The target was a response regulator from Devosiaceae.

Target sequence: MTKPNIFEGRRILVIEDDYWIMMDMINELQERGAEIVGPFPTVQKAVEMLEEGPDPDGAILDINVQGLRSYAVADVLKEKKIPFLFATGYDKSEVPAAYEDVPVFQKPVTATQIASVLIGG

Starting nanobody (VHH), numbered sequentially along the chain, as is the target: EVQLVESGGGLVQTGGSLRLSCTASGSLSSFIVMGWYRQVPGTQYELVAGISDEGSTYYEDSVKGRFTISRDNAKNTLYLQMNSLKPEDTGMYYCAGVRYFATSMSWGQGTQVTVSS

This is the structural model for those sequences.
Amino acid sequence: MTKPNIFEGRRILVIEDDYWIMMDMINELQERGAEIVGPFPTVQKAVEMLEEGPDPDGAILDINVQGLRSYAVADVLKEKKIPFLFATGYDKSEVPAAYEDVPVFQKPVTATQIASVLIGG
Amino acid sequence: EVQLVESGGGLVQTGGSLRLSCTASGSLSSFIVMGWYRQVPGTQYELVAGISDEGSTYYEDSVKGRFTISRDNAKNTLYLQMNSLKPEDTGMYYCAGVRYFATSMSWGQGTQVTVSS
């Protein structure tokens, strides 16, 4: 019994430059009712979408995207008060103090971990 | 909506080869990434091989060196060449892909691969 549609009606932004992790994450989210915003493999495209389009309901940010930190996207999400989490593939887990209140999970990130942040449950 | 249709599955002896094909009803260039998932009965779907629009490839450890993913944009077809097949490779194989600006992943209907001793 694994399939309540806990993300039904939710638009979730995904920023992930690892194509294979991205595929698995999108599959997991869709099986639980989410709509995907993106996916965006770059920080720049994600920022452009947030500035131009309708806001997502939540976001999952790879902490490193193409060798760059995703903090520019995180800044926009915080300004808009959109809930989000960081995903990391590295053992180093320190983020700047500005983001100390943002959950960080090691990849692969599970649907349960995502729901705990984006839905509060 | 782009439809994906798999073919090429079947019964083969251990050590044999199969080539799976996945034909798209639209352009493959609309996909950021495509791949092959497999499901052994009673297990979850597992990404076996993937290929991005830039040509980057992925292979799950158990198939590295035996499986090759490729695509032919002129034929709108994704391929999985499977060599040196083992009974552990038995399962339902699905073509799947993520399109730019899609709200959902595209999936095929699956094709059965059975590897006998």
């Amino acid at each position: 019994m694994t399939k309540p549609n806990i993300f039904e009606g939710r638009r979730i932004l995904v920023i992930e430059d690892d194509y294979w992790i991205m595929m698995d994450m999108i599959n997991e989210l869709q099986e639980r009712g989410a709509e995907i915003v993106g996916p965006f493999p770059t920080v720049q495209k994600a920022v452009e979408m947030l500035e131009e389009g309708p806001d997502p309901d939540g976001a999952i940010l790879d902490i490193n995207v193409q060798g760059l930190r995703s903090y520019a996207v995180a800044d926009v999400l915080k300004e808009k008060k959109i809930p989000f989490l960081f995903a990391t593939g590295y053992d180093k887990s320190e983020v700047p103090a500005a983001y100390e209140d943002v959950p960080v999970f090691q990849k692969p990130v599970t649907a349960t971990q995502i729901a705990s942040v984006l839905i509060g449950g | 909506e782009v439809q994906l249709v798999e073919s090429g599955g079947g019964l083969v002896q251990t050590g044999g080869s199969l080539r799976l094909s996945c034909t798209a009803s639209g352009s493959l260039s609309s996909f950021i990434v495509m791949g092959w998932y497999r499901q052994v009965p009673g297990t979850q779907y597992e990404l076996v091989a993937g290929i991005s629009d830039e040509g980057s490839t992925y292979y799950e450890d158990s198939v590295k060196g035996r499986f090759t993913i490729s695509r032919d944009n002129a034929k709108n077809t994704l391929y999985l060449q499977m060599n040196s097949l083992k009974p552990e490779d038995t399962g339902m194989y699905y073509c799947a892909g993520v399109r730019y600006f899609a709200t959902s992943m595209s999936w095929g209907q699956g094709t059965q691969v059975t590897v006998s001793s």

All structures, and all judgements of whether a mutation strengthened, weakened or preserved binding, were computed rather than measured.

## Candidate 1: Tyr58Leu

Tyr58, in the binder's CDR2, packed against the target's Trp20. The Tyr58Leu mutation lowered predicted affinity relative to the starting design. The variant could not be placed on the target with confidence, so no contact of Leu58 could be used to explain the decline. The starting design remained the template, the best design so far and the basis for the next candidate.

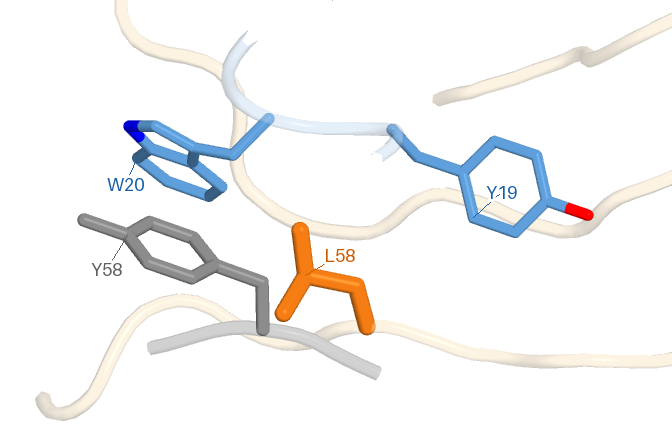
Tyr58Leu near target Tyr19 and Trp20, with the old side chain in gray, the new one in orange and target residues in blue. Each close-up shows one of several predicted models, with close polar atoms joined by dashes; the text follows the consensus of the predictions, so the two can differ.

## Candidate 2: Phe101Tyr

Phe101, in CDR3, only grazed the target's Gly38. With Phe101Tyr, modelled binding rose, and the variant became the template. Tyr101 formed a backbone-to-backbone hydrogen bond with target Pro39 and packed against Phe40 and Pro41, while the binder's Tyr100 also reached Phe40. Aromatic rings pair well with phenylalanine and proline, so better seating of CDR3 on this target loop probably accounted for the gain. The contacts did not reveal how the added hydroxyl brought this about.

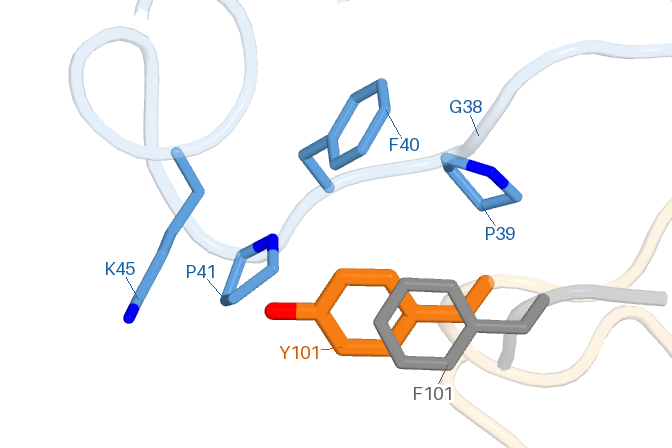
Phe101Tyr beside target Gly38, Pro39, Phe40, Pro41 and Lys45.

## Candidate 3: Tyr101Phe + Ser104Thr

Tyr101 held the target's Pro39 to Pro41 segment, and Ser104, also in CDR3, lay at the edge of target Gln30. Once Tyr101Phe + Ser104Thr was in the sequence, predicted affinity was far lower, and the template was kept. No reliable pose was obtained. Undoing the previous gain probably contributed, although the effect of the branched threonine could not be separated out.

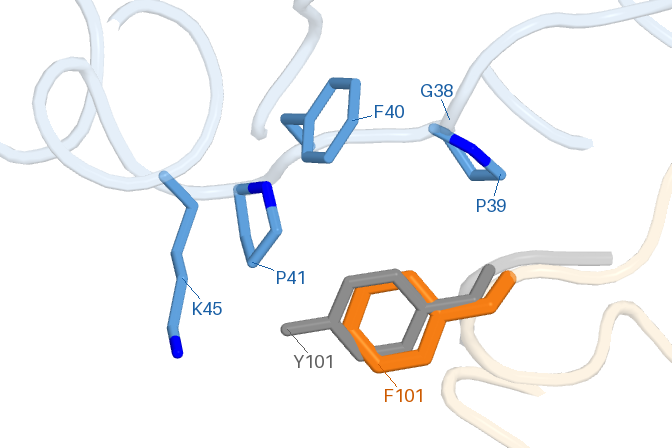
Tyr101Phe beside target Gly38, Pro39, Phe40, Pro41 and Lys45.

## Candidate 4: Ile32Leu + Tyr100Lys

Ile32, in CDR1, rested on target Tyr19, and Tyr100, in CDR3, on target Phe40 and Pro41. The Ile32Leu + Tyr100Lys variant was predicted to bind less tightly than the template and was dropped. Leu32 touched Tyr19 and Met22, but Lys100 found no steady partner. The binder's Tyr101 gained a hydrogen bond to target Lys45 while losing its backbone bond to Pro39 and its packing on Pro41. This suggested that the ring at position 100 helped position its neighbour, though neither mutation was isolated.

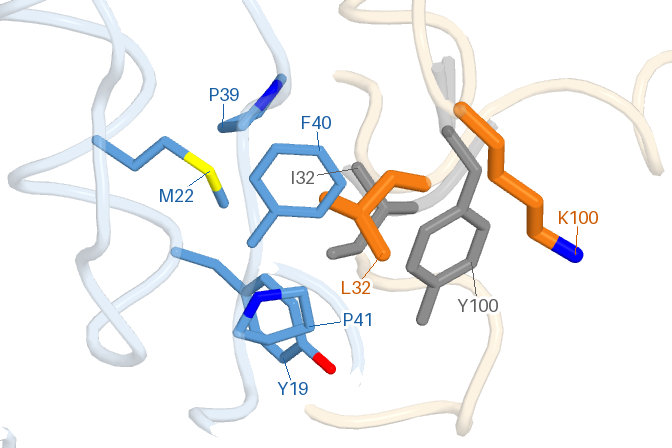
Ile32Leu + Tyr100Lys with target Tyr19, Met22, Pro39, Phe40 and Pro41.

## Candidate 5: Asp53Lys + Thr103Gly

Asp53, in CDR2, brushed target Tyr19. Thr103, in CDR3, packed against target Glu35 and shared a backbone hydrogen bond with Ile36. In silico, the affinity of Asp53Lys + Thr103Gly improved over the template, and both mutations were carried forward. Lys53 made no lasting contact, whereas Gly103 bonded to the backbones of both Ile36 and Gly38. Glycine may have let the main chains pair more closely, but the charge reversal at position 53 could also have contributed.

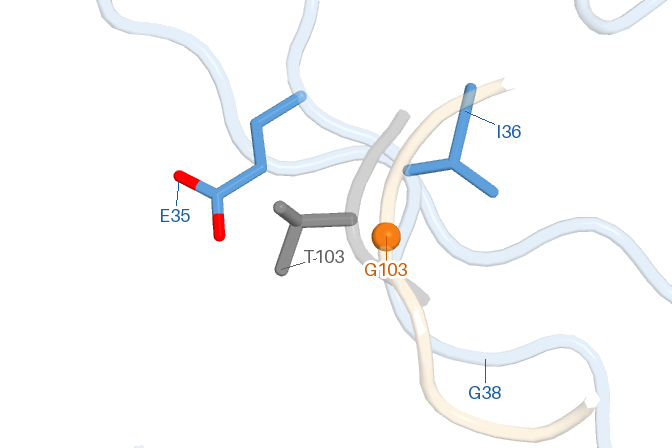
Thr103Gly beside target Glu35, Ile36 and Gly38.

## Candidate 6: Tyr58Lys

Tyr58 still lay against target Trp20. The Tyr58Lys mutation left predicted affinity essentially unchanged and was not adopted. Lys58 also packed on Trp20, plausibly by laying its long aliphatic stem along the indole. An aromatic ring thus appeared dispensable here, although this did not explain why leucine had fared worse on the starting design.

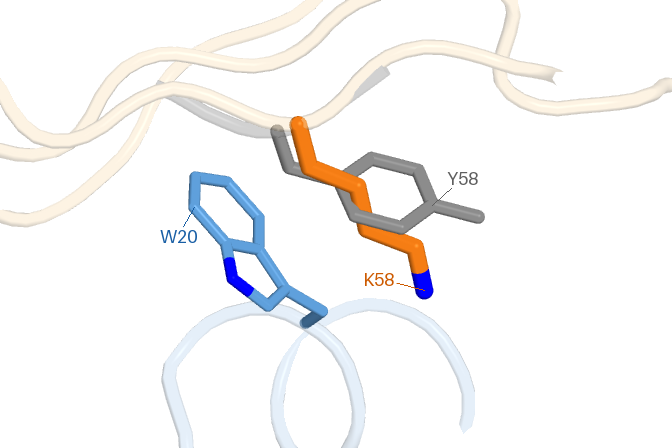
Tyr58Lys beside target Trp20.

## Candidate 7: Glu54Asp + Tyr101Gly

Glu54, in CDR2, was hydrogen-bonded to target Tyr19, and Tyr101 engaged target Pro39, Phe40 and Pro41. With Glu54Asp + Tyr101Gly, modelled binding fell far below that of the template, which was retained. Asp54 preserved the bond to Tyr19, and Gly101 the backbone bond to Pro39, but position 101 no longer packed on Phe40 or Pro41. The missing ring was the most evident cause, although the shorter acid may have added to the loss.

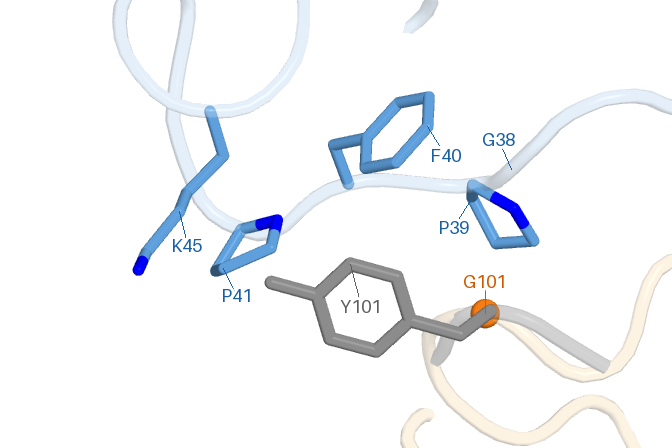
Tyr101Gly beside target Gly38, Pro39, Phe40, Pro41 and Lys45.

## Candidate 8: Glu54Arg + Ser104Ala

Glu54 supplied a hydrogen bond to target Tyr19, while Ser104 made only marginal contact with target Gln30. Once Glu54Arg + Ser104Ala was introduced, expected affinity was lower, and the pair was discarded. Ala104 remained marginal, Arg54 had no stable contact, and the binder's framework Tyr37 lost its packing on target Met23. Unlike a carboxylate, arginine cannot accept a hydrogen bond from a tyrosine hydroxyl, which may account for part of the decline.

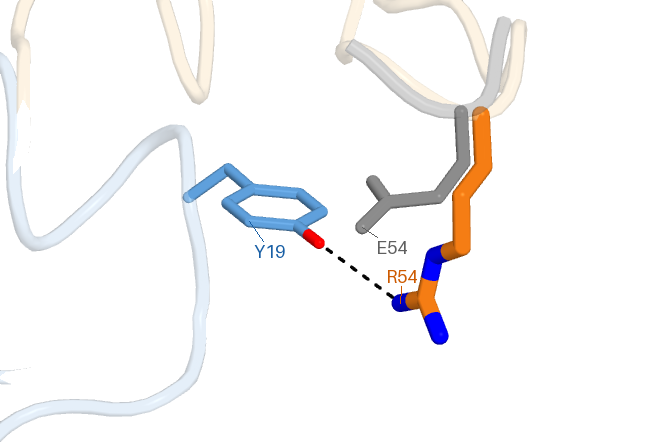
Glu54Arg beside target Tyr19.

## Candidate 9: Tyr58Ile + Tyr101Asp

Tyr58 packed on target Trp20, and Tyr101 covered target Phe40 and Pro41 while bonding to Pro39. The Tyr58Ile + Tyr101Asp variant was predicted to bind far less tightly, so the template stood. Ile58 still touched Trp20, although the binder's Val33 no longer did. Asp101 kept only the backbone bond to Pro39. A short, charged side chain was probably a poor substitute for a ring on this nonpolar patch, but a cost from Ile58 could not be excluded.

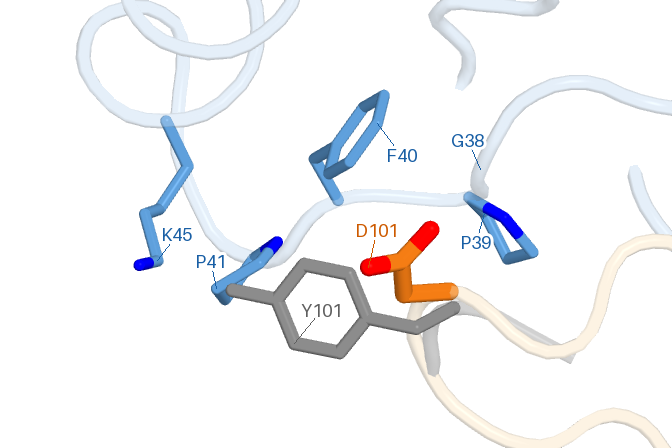
Tyr101Asp beside target Gly38, Pro39, Phe40, Pro41 and Lys45.

## Candidate 10: Ser104Gly

Ser104 had only a glancing contact with target Gln30. In silico, the affinity of Ser104Gly surpassed that of the template, which it replaced. Gly104 lay lightly against target Ile26, Gln30, Ile36 and Gly38, without firm packing. The benefit may have come from a closer fit or from a backbone conformation that glycine adopts more readily. Either reading was consistent with the declines of the paired variants carrying alanine or threonine here.

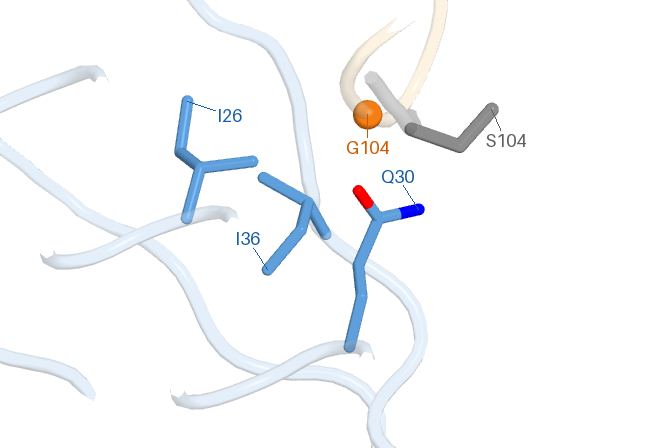
Ser104Gly beside target Ile26, Gln30 and Ile36.

## Candidate 11: Thr57Val

Thr57, in CDR2, sat at the fringe of target Trp20. The Thr57Val mutation kept predicted affinity about the same and was not taken forward. Val57 was equally peripheral. Exchanging a hydroxyl for a methyl group preserved the branched shape, and the polarity of this position apparently mattered little.

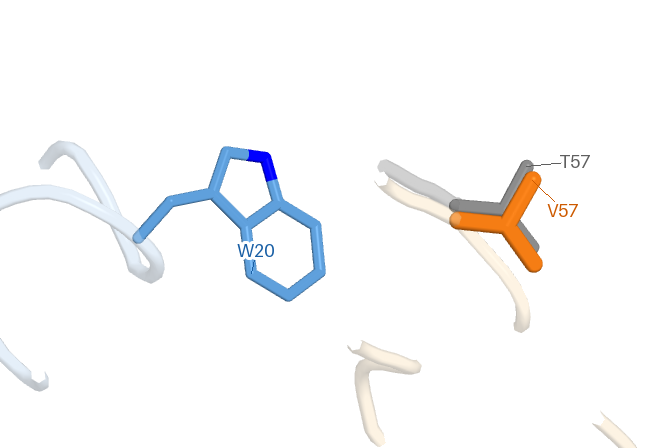
Thr57Val beside target Trp20.

## Candidate 12: Gly50Thr + Ser56Arg

Gly50 and Ser56, both in CDR2, only skimmed target Trp20. With Gly50Thr + Ser56Arg, modelled binding was flat, and the template was unchanged. Thr50 and the binder's Glu60 now packed on Trp20, while Arg56 made no persistent contact. However, the binder's Val33 lost Trp20, and the hydrogen bonds from binder Tyr37 to target Asp24 and from binder Glu54 to target Tyr19 disappeared. The new packing seemed to be offset by these losses.

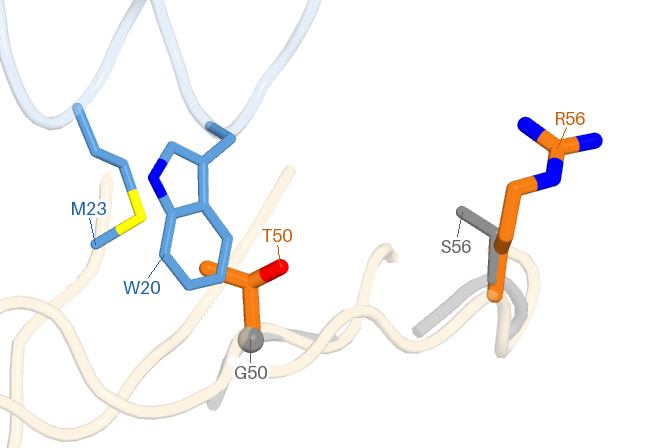
Gly50Thr + Ser56Arg with target Trp20 and Met23.

## Candidate 13: Ile32Leu + Arg99Thr

In this template Ile32 packed on target Met22, and Arg99, in CDR3, just reached target Pro39. Once Ile32Leu + Arg99Thr was in place, predicted affinity was lower, and neither mutation was kept. Leu32 packed on Tyr19 instead of Met22, Thr99 stayed at the margin of Pro39, and the binder's Tyr100 gained packing on that proline. These modest rearrangements did not clearly explain the decline or assign it to either mutation.

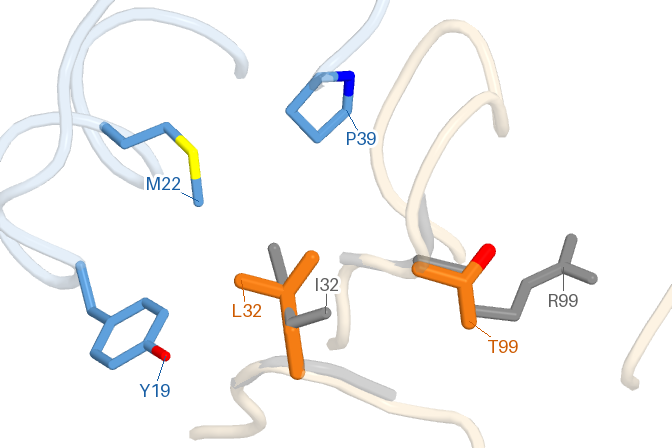
Ile32Leu + Arg99Thr with target Tyr19, Met22 and Pro39.

## Candidate 14: Ser56Phe

Ser56 made only faint contact with target Trp20. The Ser56Phe variant was predicted to bind about as tightly as the template and was set aside. Despite its size, Phe56 also remained at the edge of Trp20. The position was probably too peripheral for an added ring to stack productively.

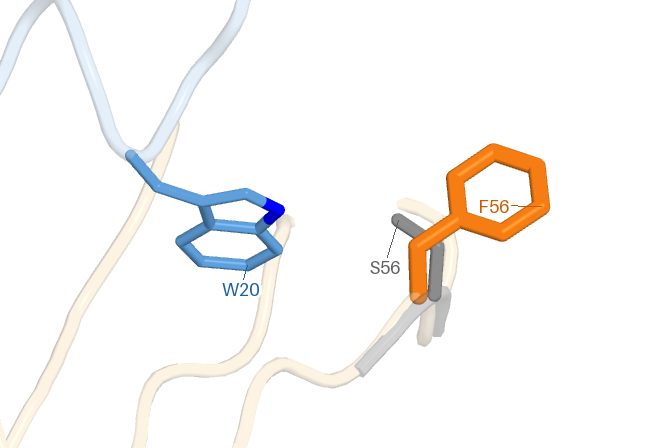
Ser56Phe beside target Trp20.

## Candidate 15: Tyr101Gly

Tyr101 combined a backbone bond to target Pro39 with packing on Phe40 and Pro41. In silico, the affinity of Tyr101Gly, now tested alone, declined relative to the template, which was kept. Gly101 retained the backbone bond but lost the packing. This isolated the side chain's contribution and indicated that the main-chain bond was not enough to make up for the ring.

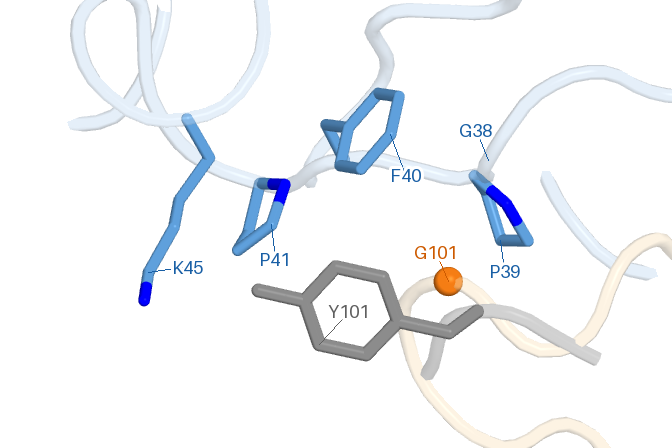
Tyr101Gly beside target Gly38, Pro39, Phe40, Pro41 and Lys45.

## Candidate 16: Val98Ile

Val98, in CDR3, sat among the target's Met22, Ile26 and Pro39. The Val98Ile mutation had no clear effect on predicted affinity and was not adopted. Ile98 kept Met22 and Pro39 but touched Met23 in place of Ile26. This hydrophobic patch appeared to accept either branched side chain, with one nonpolar contact exchanged for another.

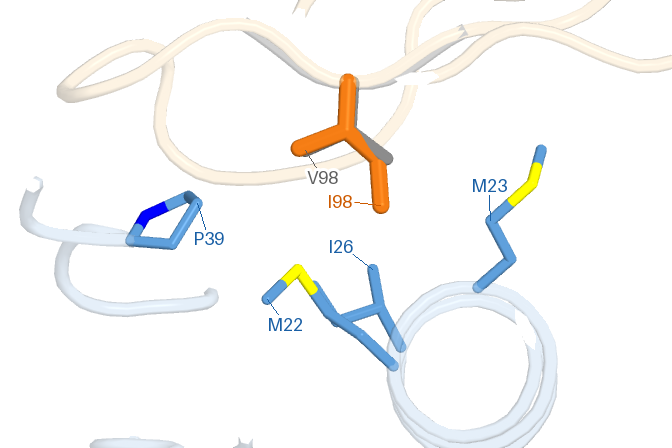
Val98Ile among target Met22, Met23, Ile26 and Pro39.

## Candidate 17: Met105Arg

Met105, in CDR3, packed on target Met23 and Asn27, and its backbone was hydrogen-bonded to Gln30. With Met105Arg, modelled binding went down, and the template was retained. Arg105 kept the Gln30 bond and the Asn27 packing and added a hydrogen bond to Asn27. It no longer packed on Met23, however, and the binder's framework Trp107 lost Asn27. The new polar bond probably did not repay the lost packing on this helix.

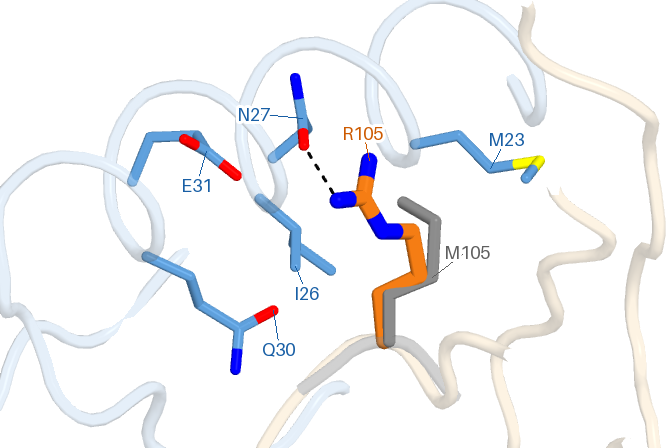
Met105Arg beside target Met23, Ile26, Asn27, Gln30 and Glu31.

## Candidate 18: Arg99Asn + Tyr100Thr

Arg99 lay at the margin of target Pro39, and Tyr100 packed on target Phe40 and Pro41. Once Arg99Asn + Tyr100Thr was introduced, expected affinity was far lower, and the pair was rejected. Asn99 had no steady contact, and Thr100 only grazed Gly38 and Pro39. The binder's Tyr101, though not mutated, lost its hold on Pro39, Phe40 and Pro41. As with Lys100, replacing the first tyrosine appeared to unseat the second, although Asn99 may have shared responsibility.

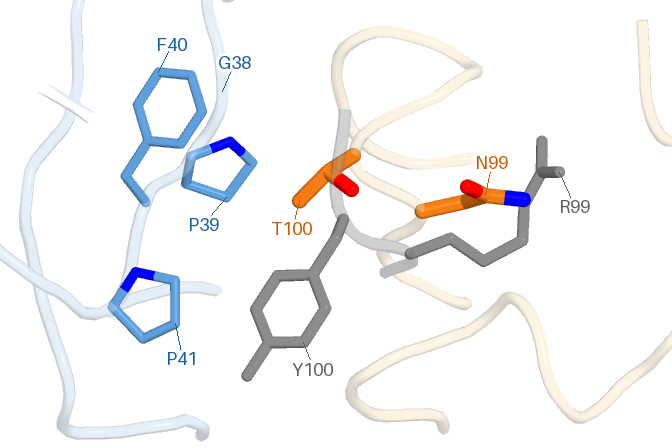
Arg99Asn + Tyr100Thr beside target Gly38, Pro39, Phe40 and Pro41.

## Candidate 19: Ile32Trp

Ile32 rested against target Met22. The Ile32Trp variant was predicted to bind less tightly than the template and was not kept. Trp32 packed on both Tyr19 and Met22, so lost contact did not explain the result. Since the variants containing Leu32 had also declined, the site may have favored the compact, beta-branched shape of isoleucine over broader contact.

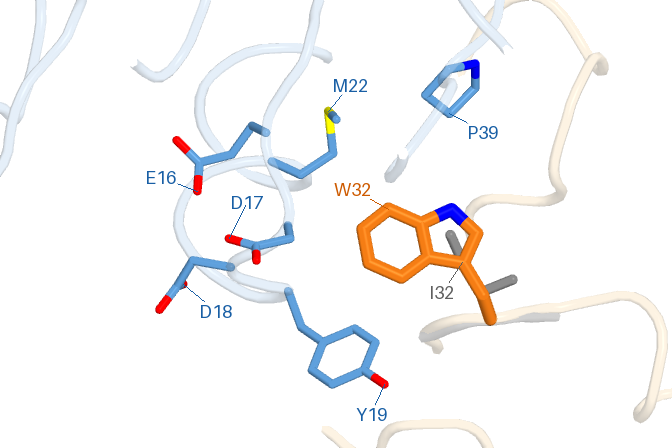
Ile32Trp near target Glu16, Asp17, Asp18, Tyr19, Met22 and Pro39.

## Final design and target preferences

The best design overall was candidate 10, carrying Asp53Lys + Phe101Tyr + Thr103Gly + Ser104Gly. Its predicted binding was far better than that of the starting design, and its interface was modelled with moderate confidence.

Final sequence: EVQLVESGGGLVQTGGSLRLSCTASGSLSSFIVMGWYRQVPGTQYELVAGISKEGSTYYEDSVKGRFTISRDNAKNTLYLQMNSLKPEDTGMYYCAGVRYYAGGMSWGQGTQVTVSS

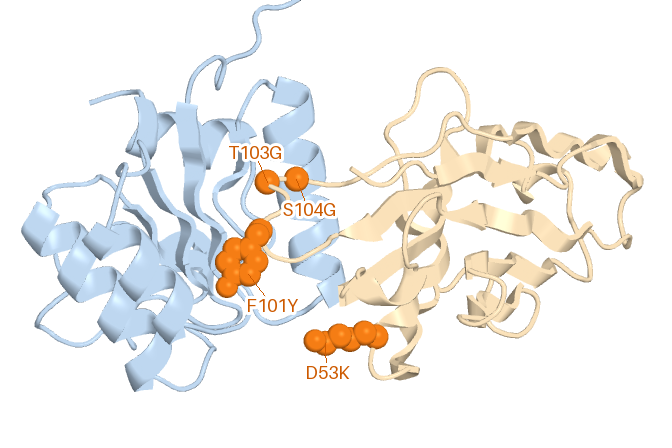
The final complex, with the target in pale blue, the binder in pale orange and the side chains that differ from the start as orange spheres.

The predictions favored a binder that gripped the target's Gly38 to Pro41 loop through both rings and backbone. Binder Tyr100 and Tyr101 packed on Phe40 and Pro41, while the main chain of Tyr101 bonded to Pro39 and those of Ala102 and Gly103 to Gly38. Glycine was preferred at binder position 104 and, with less certainty, at 103.

On the target's helical face, the models favored nonpolar side chains of moderate size: binder Ile32 against Met22, valine or isoleucine at 98 against Met22 and Pro39, and Met105 against Met23 and Asn27. An acid at binder position 54 maintained the hydrogen bond to target Tyr19. Binder Tyr58 packed on target Trp20 and could be exchanged for lysine, while positions 56 and 57 offered no gain. Binder Val33, Tyr37, Leu47, Ser52 and Trp107 completed this face but were never varied.

The predictions argued against removing either CDR3 tyrosine and against tryptophan at 32, leucine at 58 or arginine at 105. Leucine at 32, arginine at 54 and alanine or threonine at 104 were also disfavored, though only in combination with other mutations.